The target is a carrier domain-containing protein from Bacteroidota.

Target sequence: MTMKNQAIAIKRPLQDQIVNTISWTLNIAPQRLLPYTHFVDDLHLDDLDMMLLIAALENHLDVYLTPEQVASIETIADVTRCFSSN

Starting nanobody, numbered sequentially along its chain: QVQLVESGGGLVQTGGSLRLSCAASGRTFSIKAMGWFRQAPGKEREFVSSIRLRSGRTFYANSVKGRFTISRDNAKNTVYLQMNSLKAEDTAVYYCAARESGGFFLDYEELFSYWGQGTQVTVSS

A model of the two together, with the target as the first chain:
Amino acid sequence: MTMKNQAIAIKRPLQDQIVNTISWTLNIAPQRLLPYTHFVDDLHLDDLDMMLLIAALENHLDVYLTPEQVASIETIADVTRCFSSN
Amino acid sequence: QVQLVESGGGLVQTGGSLRLSCAASGRTFSIKAMGWFRQAPGKEREFVSSIRLRSGRTFYANSVKGRFTISRDNAKNTVYLQMNSLKAEDTAVYYCAARESGGFFLDYEELFSYWGQGTQVTVSS
Repeated sequence: MTMKNQAIAIKRPLQDQIVNTISWTLNIAPQRLLPYTHFVDDLHLDDLDMMLLIAALENHLDVYLTPEQVASIETIADVTRCFSSN
Repeated sequence: QVQLVESGGGLVQTGGSLRLSCAASGRTFSIKAMGWFRQAPGKEREFVSSIRLRSGRTFYANSVKGRFTISRDNAKNTVYLQMNSLKAEDTAVYYCAARESGGFFLDYEELFSYWGQGTQVTVSS
């Protein structure tokens, strides 16, 4: 294992963490979680599903969103934007 | 920066029907969802129905499900509320509302930024 490979294994991009958390929490294949995928329109989530997902992400990332930020989330990319702006 | 104008209210007998309209104007490109709320005399305003403008997905209060239908015409920036099988308890001022967020909690009044002046619906026996 090279030093470069070791450094890569230690670090994990925020987007990968978010996609993995969404995939695990909602039991959705990662291949369906593209940046433009809509939670309501494409994945058919309801308010409860979304609250569970946001709580899981907040706990995992130790970042907490405002109600306005949560209401603005429509796509996978929106989640990354909201959690990266803190 | 968005104006909402309701129409279609009036007096109708129990069991009758009315169709409300709400036309949006101004910076309508920013609006992601629209809905209807109502307020009876002496009561707090309550959610009736909402629609996501992009997908057309709808949400209804339990008290109106099966009797009311919300729909949209994106070309006219207008939403409609078809009210069938009207009851005395449906008597209220009906408000159109719009929001710039297209995400969750489409029944949360506080997330709607733009409001119409309201139209009176009166259901008599």

All structures and effects are computed predictions, with no laboratory measurement behind them.

## Mutant 1

If the binder is tested with serine 55 to asparagine in CDR2 and glycine 102 to alanine in CDR3, it should come out about level with the starting design. Neither has a reliable placement on the target, so contacts cannot be compared. The starting design remains the reference, the best design so far.

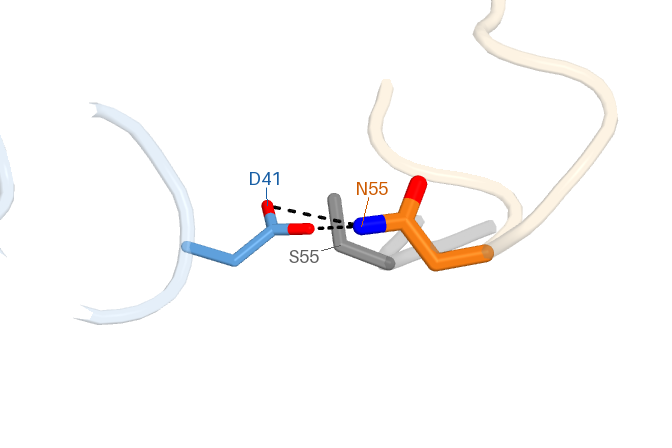
Serine 55 to asparagine is shown with target Asp41, with the old side chain gray, the new one orange and the target blue. Dashes in these pictures mark polar contacts in a single prediction; the text goes by what most predictions agree on, which may be fewer bonds.

## Mutant 2

With arginine 99 to leucine and glycine 103 to valine, both in CDR3, predicted recognition of the target is poorer than in the reference. The binding mode remains uncertain and offers no explanation. Both replacements are dropped.

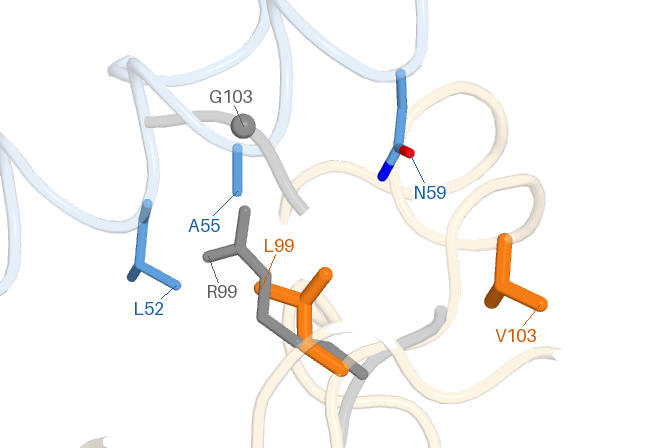
Arginine 99 to leucine and glycine 103 to valine appear with target Leu52, Ala55 and Asn59, the old binder overlaid on the new pose.

## Mutant 3

In this binder, lysine 32 to methionine in CDR1 plus phenylalanine 104 to alanine in CDR3 reduces predicted binding. A charge and an aromatic ring disappear together, and without a dependable structure neither loss can be blamed. The reference stands.

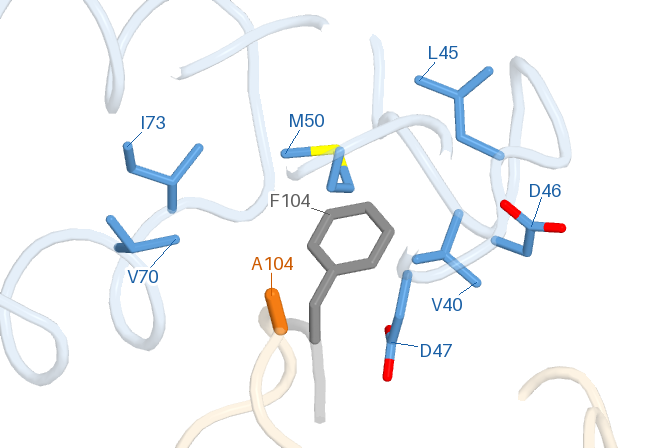
Phenylalanine 104 to alanine is shown with target Val40, Leu45, Met50 and Ile73.

## Mutant 4

The glycine 102 to tyrosine mutant shows poorer predicted binding and is set aside. A bulky ring replaces a flexible CDR3 residue, but the complex is too uncertain to reveal what it touches.

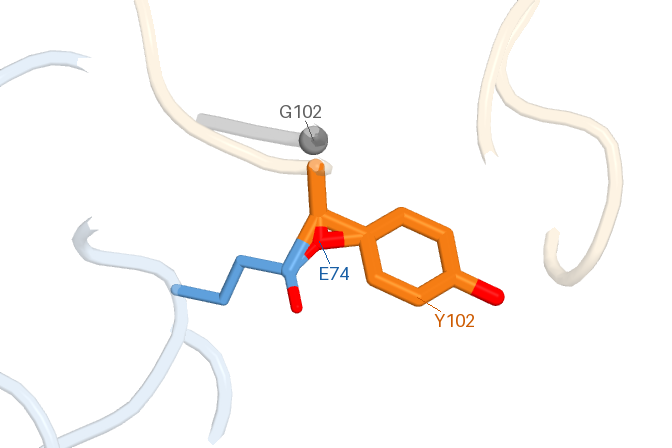
Glycine 102 to tyrosine is shown with target Glu74.

## Mutant 5

If glycine 102 to phenylalanine is tested, it should fall behind the reference, which is retained. Contacts are again unresolved. The ring is unfavorable with or without a hydroxyl, suggesting that bulk or lost flexibility is the problem.

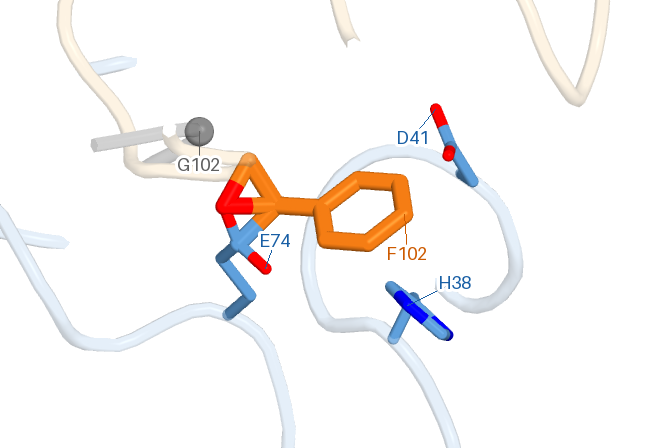
Glycine 102 to phenylalanine appears with target His38, Asp41 and Glu74.

## Mutant 6

In the arginine 57 to serine mutant, predicted recognition is greatly improved over the reference. The binder now takes a well-defined position, although Ser57 in CDR2 only grazes target Val40. The gain therefore probably comes from removing a long, charged side chain that hindered docking. This mutant becomes the reference.

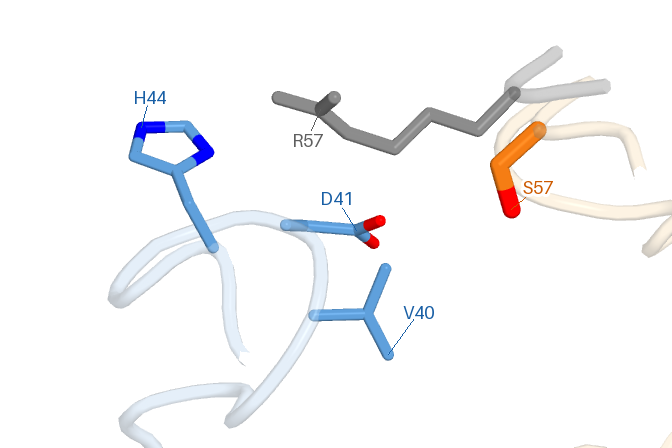
Arginine 57 to serine is shown with target Val40, Asp41 and His44.

## Mutant 7

Changing arginine 52 to leucine in CDR2 does not appreciably alter predicted binding. Both side chains rest against target Val40, suggesting that nonpolar contact matters more here than charge. Binder Arg54 gains packing against target His38, and binder Ser57 a hydrogen bond to target Asp41, without net benefit. The reference keeps Arg52.

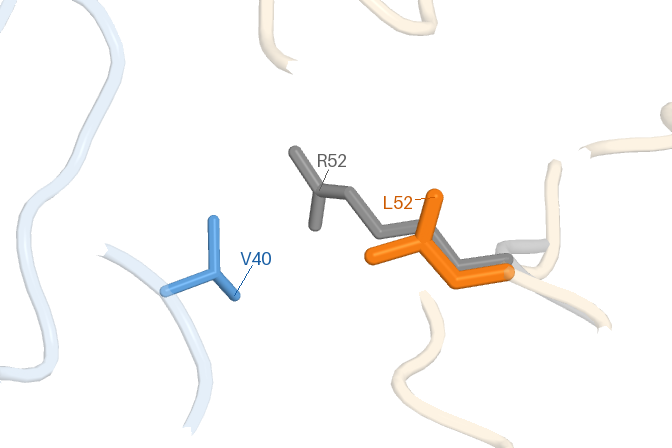
Arginine 52 to leucine appears with target Val40.

## Mutant 8

The mutant combining glycine 102 to lysine and phenylalanine 104 to isoleucine shows far poorer predicted binding. In the reference, Gly102 skims target Ala71 and Glu74, while Phe104 nestles among target Phe39, Val40, Leu45, Asp46, Asp47 and Met50. The mutant loses its defined placement and is discarded. Isoleucine may fill this largely hydrophobic pocket poorly, though lysine could also be responsible.

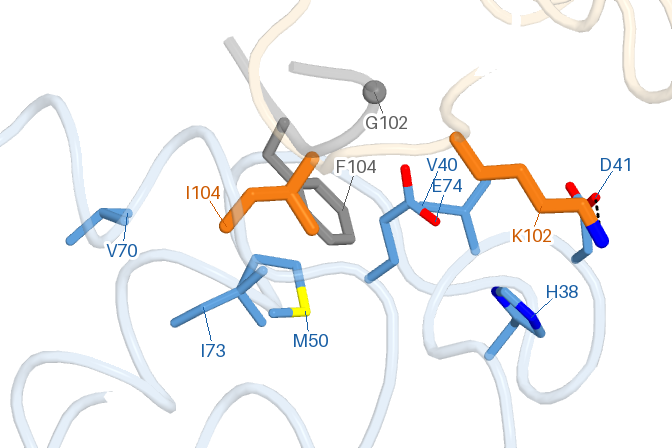
Glycine 102 to lysine and phenylalanine 104 to isoleucine are shown with target Val40, Met50, Ile73 and Glu74.

## Mutant 9

If serine 101 to threonine and aspartate 107 to glycine are tested together in CDR3, they should come out ahead of the reference. Ser101 contacts target Ala71, whereas threonine, with its extra methyl group, also reaches target Ser72. Binder Asp107 lies near the similarly charged target Asp47, while glycine makes no lasting contact. Better packing, relief of repulsion or both may account for the gain. Both replacements enter the reference.

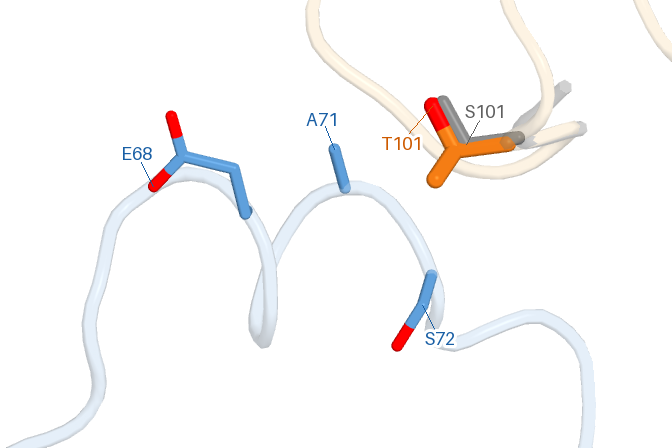
Serine 101 to threonine appears with target Glu68, Ala71 and Ser72.

## Mutant 10

In this binder, arginine 99 to glutamine with phenylalanine 104 to leucine sharply reduces predicted binding. Arg99 only brushes target Ala71, whereas Phe104 occupies the hydrophobic pocket. The mutant cannot be placed reliably and is dropped. Loss of the ring seems the likelier cause, but the replacements are not separated.

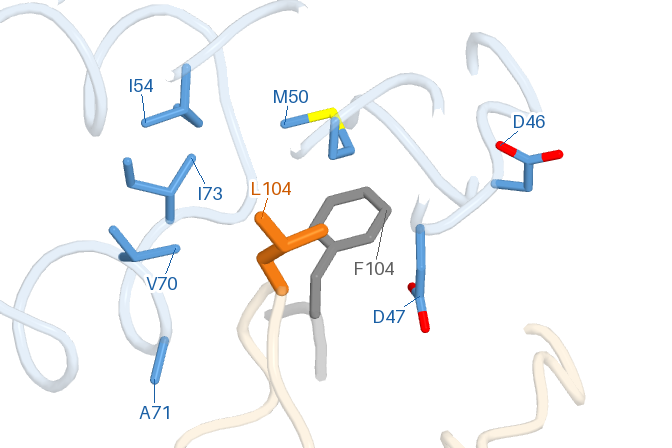
Phenylalanine 104 to leucine is shown with target Asp47, Met50, Val70 and Ile73.

## Mutant 11

The mutant carrying threonine 101 to phenylalanine and phenylalanine 104 to tryptophan shows much weaker modelled binding. Phe101 still meets target Ala71 and Ser72. Trp104 keeps the pocket contacts, adds target Val70 and Ile73, and hydrogen bonds to the target backbone at Ala71 and Ile73.

However, neighboring binder Phe105 loses its backbone hydrogen bond to target Asp47 and its packing against Asp47 and Met50. One or both larger side chains may shift the loop, so that local gains cost a neighbor its hold. Neither is kept.

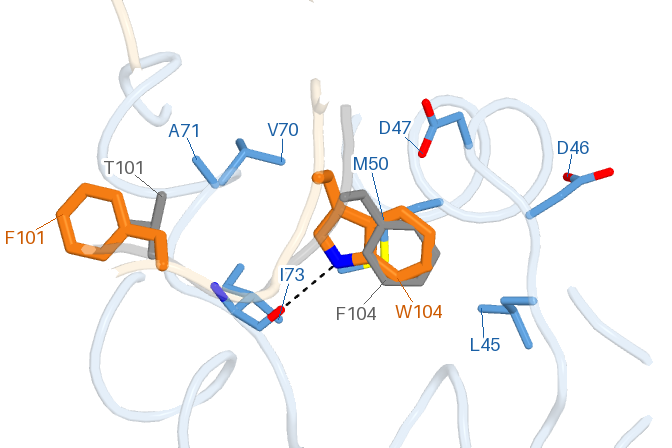
Threonine 101 to phenylalanine and phenylalanine 104 to tryptophan appear with target Asp47, Met50, Ala71 and Ile73.

## Mutant 12

The arginine 52 to lysine mutant shows far poorer predicted binding. Arginine lies against target Val40, but lysine only grazes Val40 and Glu74. Although binder Ser57 gains a hydrogen bond to target Asp41, binder Arg54 loses its bonds to target His38 and Asp41, and binder Phe105 leaves target Met50. Since leucine is tolerated at position 52, packing appears more important than preserving charge. The reference stands.

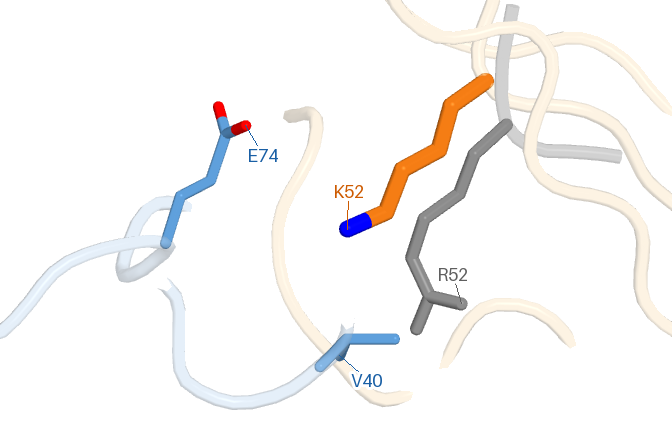
Arginine 52 to lysine is shown with target Val40 and Glu74.

## Mutant 13

If arginine 54 to leucine and glycine 102 to lysine are tested, the pair should trail the reference by a wide margin. Leucine cannot reproduce the hydrogen bond to target His38 or the salt bridge to target Asp41 that Arg54 makes from CDR2. Lysine adds bulk beside target Ala71 and Glu74. Either could explain why no clear binding mode remains, and both are dropped.

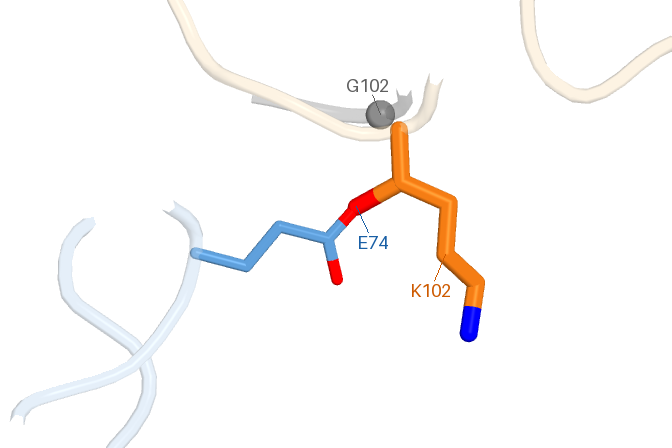
Glycine 102 to lysine appears with target Glu74.

## Mutant 14

With arginine 54 to histidine and threonine 101 to arginine, computed recognition is much poorer than in the reference. The shorter, mostly neutral histidine makes no persistent contact, forfeiting the bonds to target His38 and Asp41. Arg101 still meets target Ala71 and Ser72, but binder Phe104 and Leu111 lose packing against target Asp47 and Ala71, respectively. The missing salt bridge plausibly contributes, though it is not isolated. The reference is unchanged.

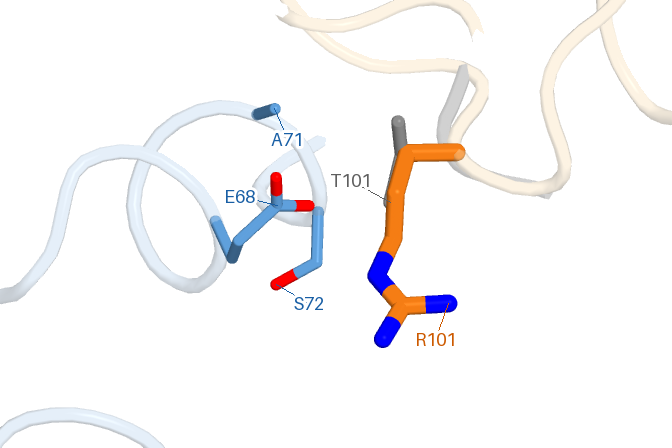
Threonine 101 to arginine is shown with target Glu68, Ala71 and Ser72.

## Mutant 15

In this binder, glycine 103 to valine greatly reduces predicted binding. The Gly103 backbone hydrogen bonds to that of target Ala71, whereas with valine the whole placement becomes uncertain. A branched side chain probably blocks this close approach or disfavors the necessary loop shape. Glycine stays.

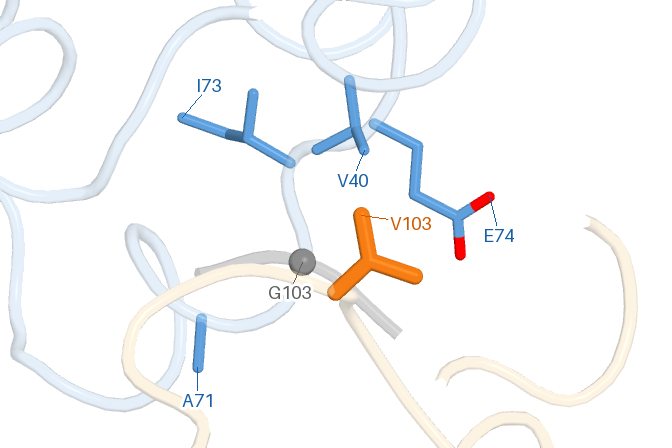
Glycine 103 to valine appears with target Val40, Ala71, Ile73 and Glu74.

## Mutant 16

The mutant with tyrosine 108 to asparagine and phenylalanine 112 to tyrosine shows better predicted binding. Neither CDR3 position touches the target consistently before or after, and binder Phe104 loses packing against target Asp47, so the contacts do not explain the gain. Both replacements join the reference.

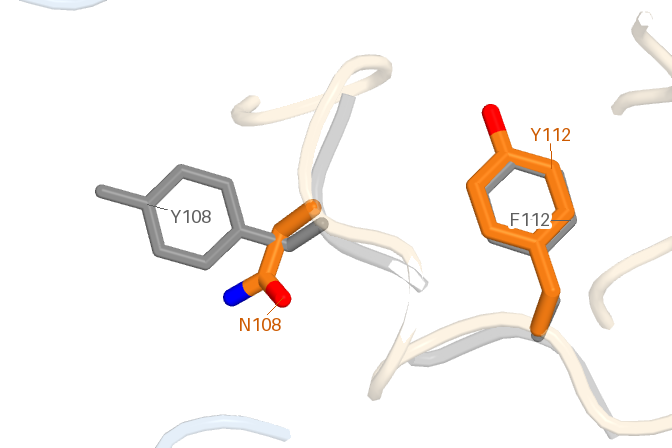
Tyrosine 108 to asparagine and phenylalanine 112 to tyrosine are shown, with no target residue near enough to draw.

## Mutant 17

If threonine 101 to glycine is tested, it should come out behind the reference. Packing against target Ala71 and Ser72 dwindles to a light touch, and binder Arg54 loses a salt bridge to target Glu74. Threonine likely supplies contact surface and steadies the loop, and it is retained.

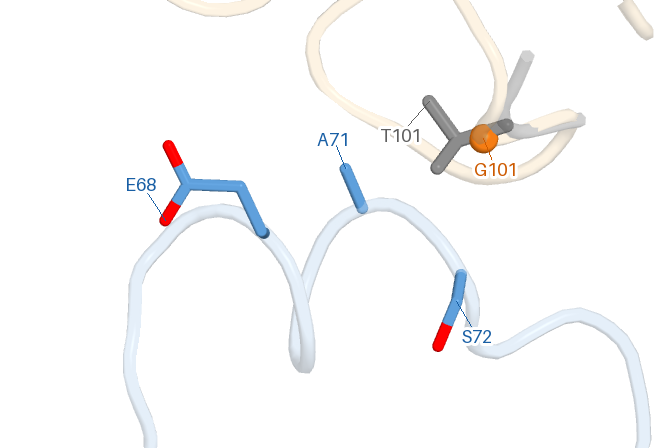
Threonine 101 to glycine appears with target Glu68, Ala71 and Ser72.

## What the predictions favor

Mutant 16 is the best design overall, with far better predicted binding than the start. It carries arginine 57 to serine, serine 101 to threonine, aspartate 107 to glycine, tyrosine 108 to asparagine and phenylalanine 112 to tyrosine.

Final sequence: QVQLVESGGGLVQTGGSLRLSCAASGRTFSIKAMGWFRQAPGKEREFVSSIRLRSGSTFYANSVKGRFTISRDNAKNTVYLQMNSLKAEDTAVYYCAARETGGFFLGNEELYSYWGQGTQVTVSS

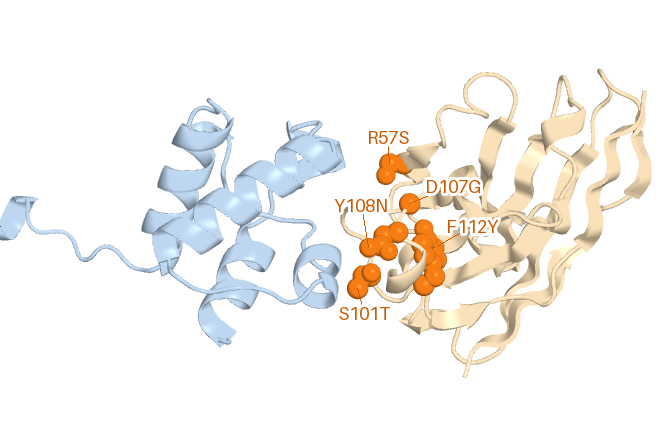
The final complex shows the target in pale blue and the binder in pale orange, with replaced side chains as orange spheres.

The predictions favor a closely fitting, largely hydrophobic CDR3 surface. Binder Phe104 sits against target Phe39, Val40, Leu45, Asp46 and Met50. Binder Phe105 covers target Asp47, Met50, Met51 and Val70, with a backbone hydrogen bond to Asp47. Around target Ala71, the binder benefits from a compact threonine at 101 and a glycine at 103 that permits backbone pairing, while Leu111 contacts target Pro67 and Ala71.

In CDR2, they favor arginine or leucine at 52 against target Val40, arginine at 54 to engage target His38, Asp41 and Glu74, and a small serine at 57. Despite the acidic site, positive charge is no general remedy: arginine at 57 and lysine at 52 are both disfavored. So are glycine at 101, valine at 103 and, in the starting design, aromatic rings at 102. Replacing Phe104 or Arg54, placing lysine at 102, or keeping an acid at 107 also looks unfavorable, although that evidence comes only from paired replacements.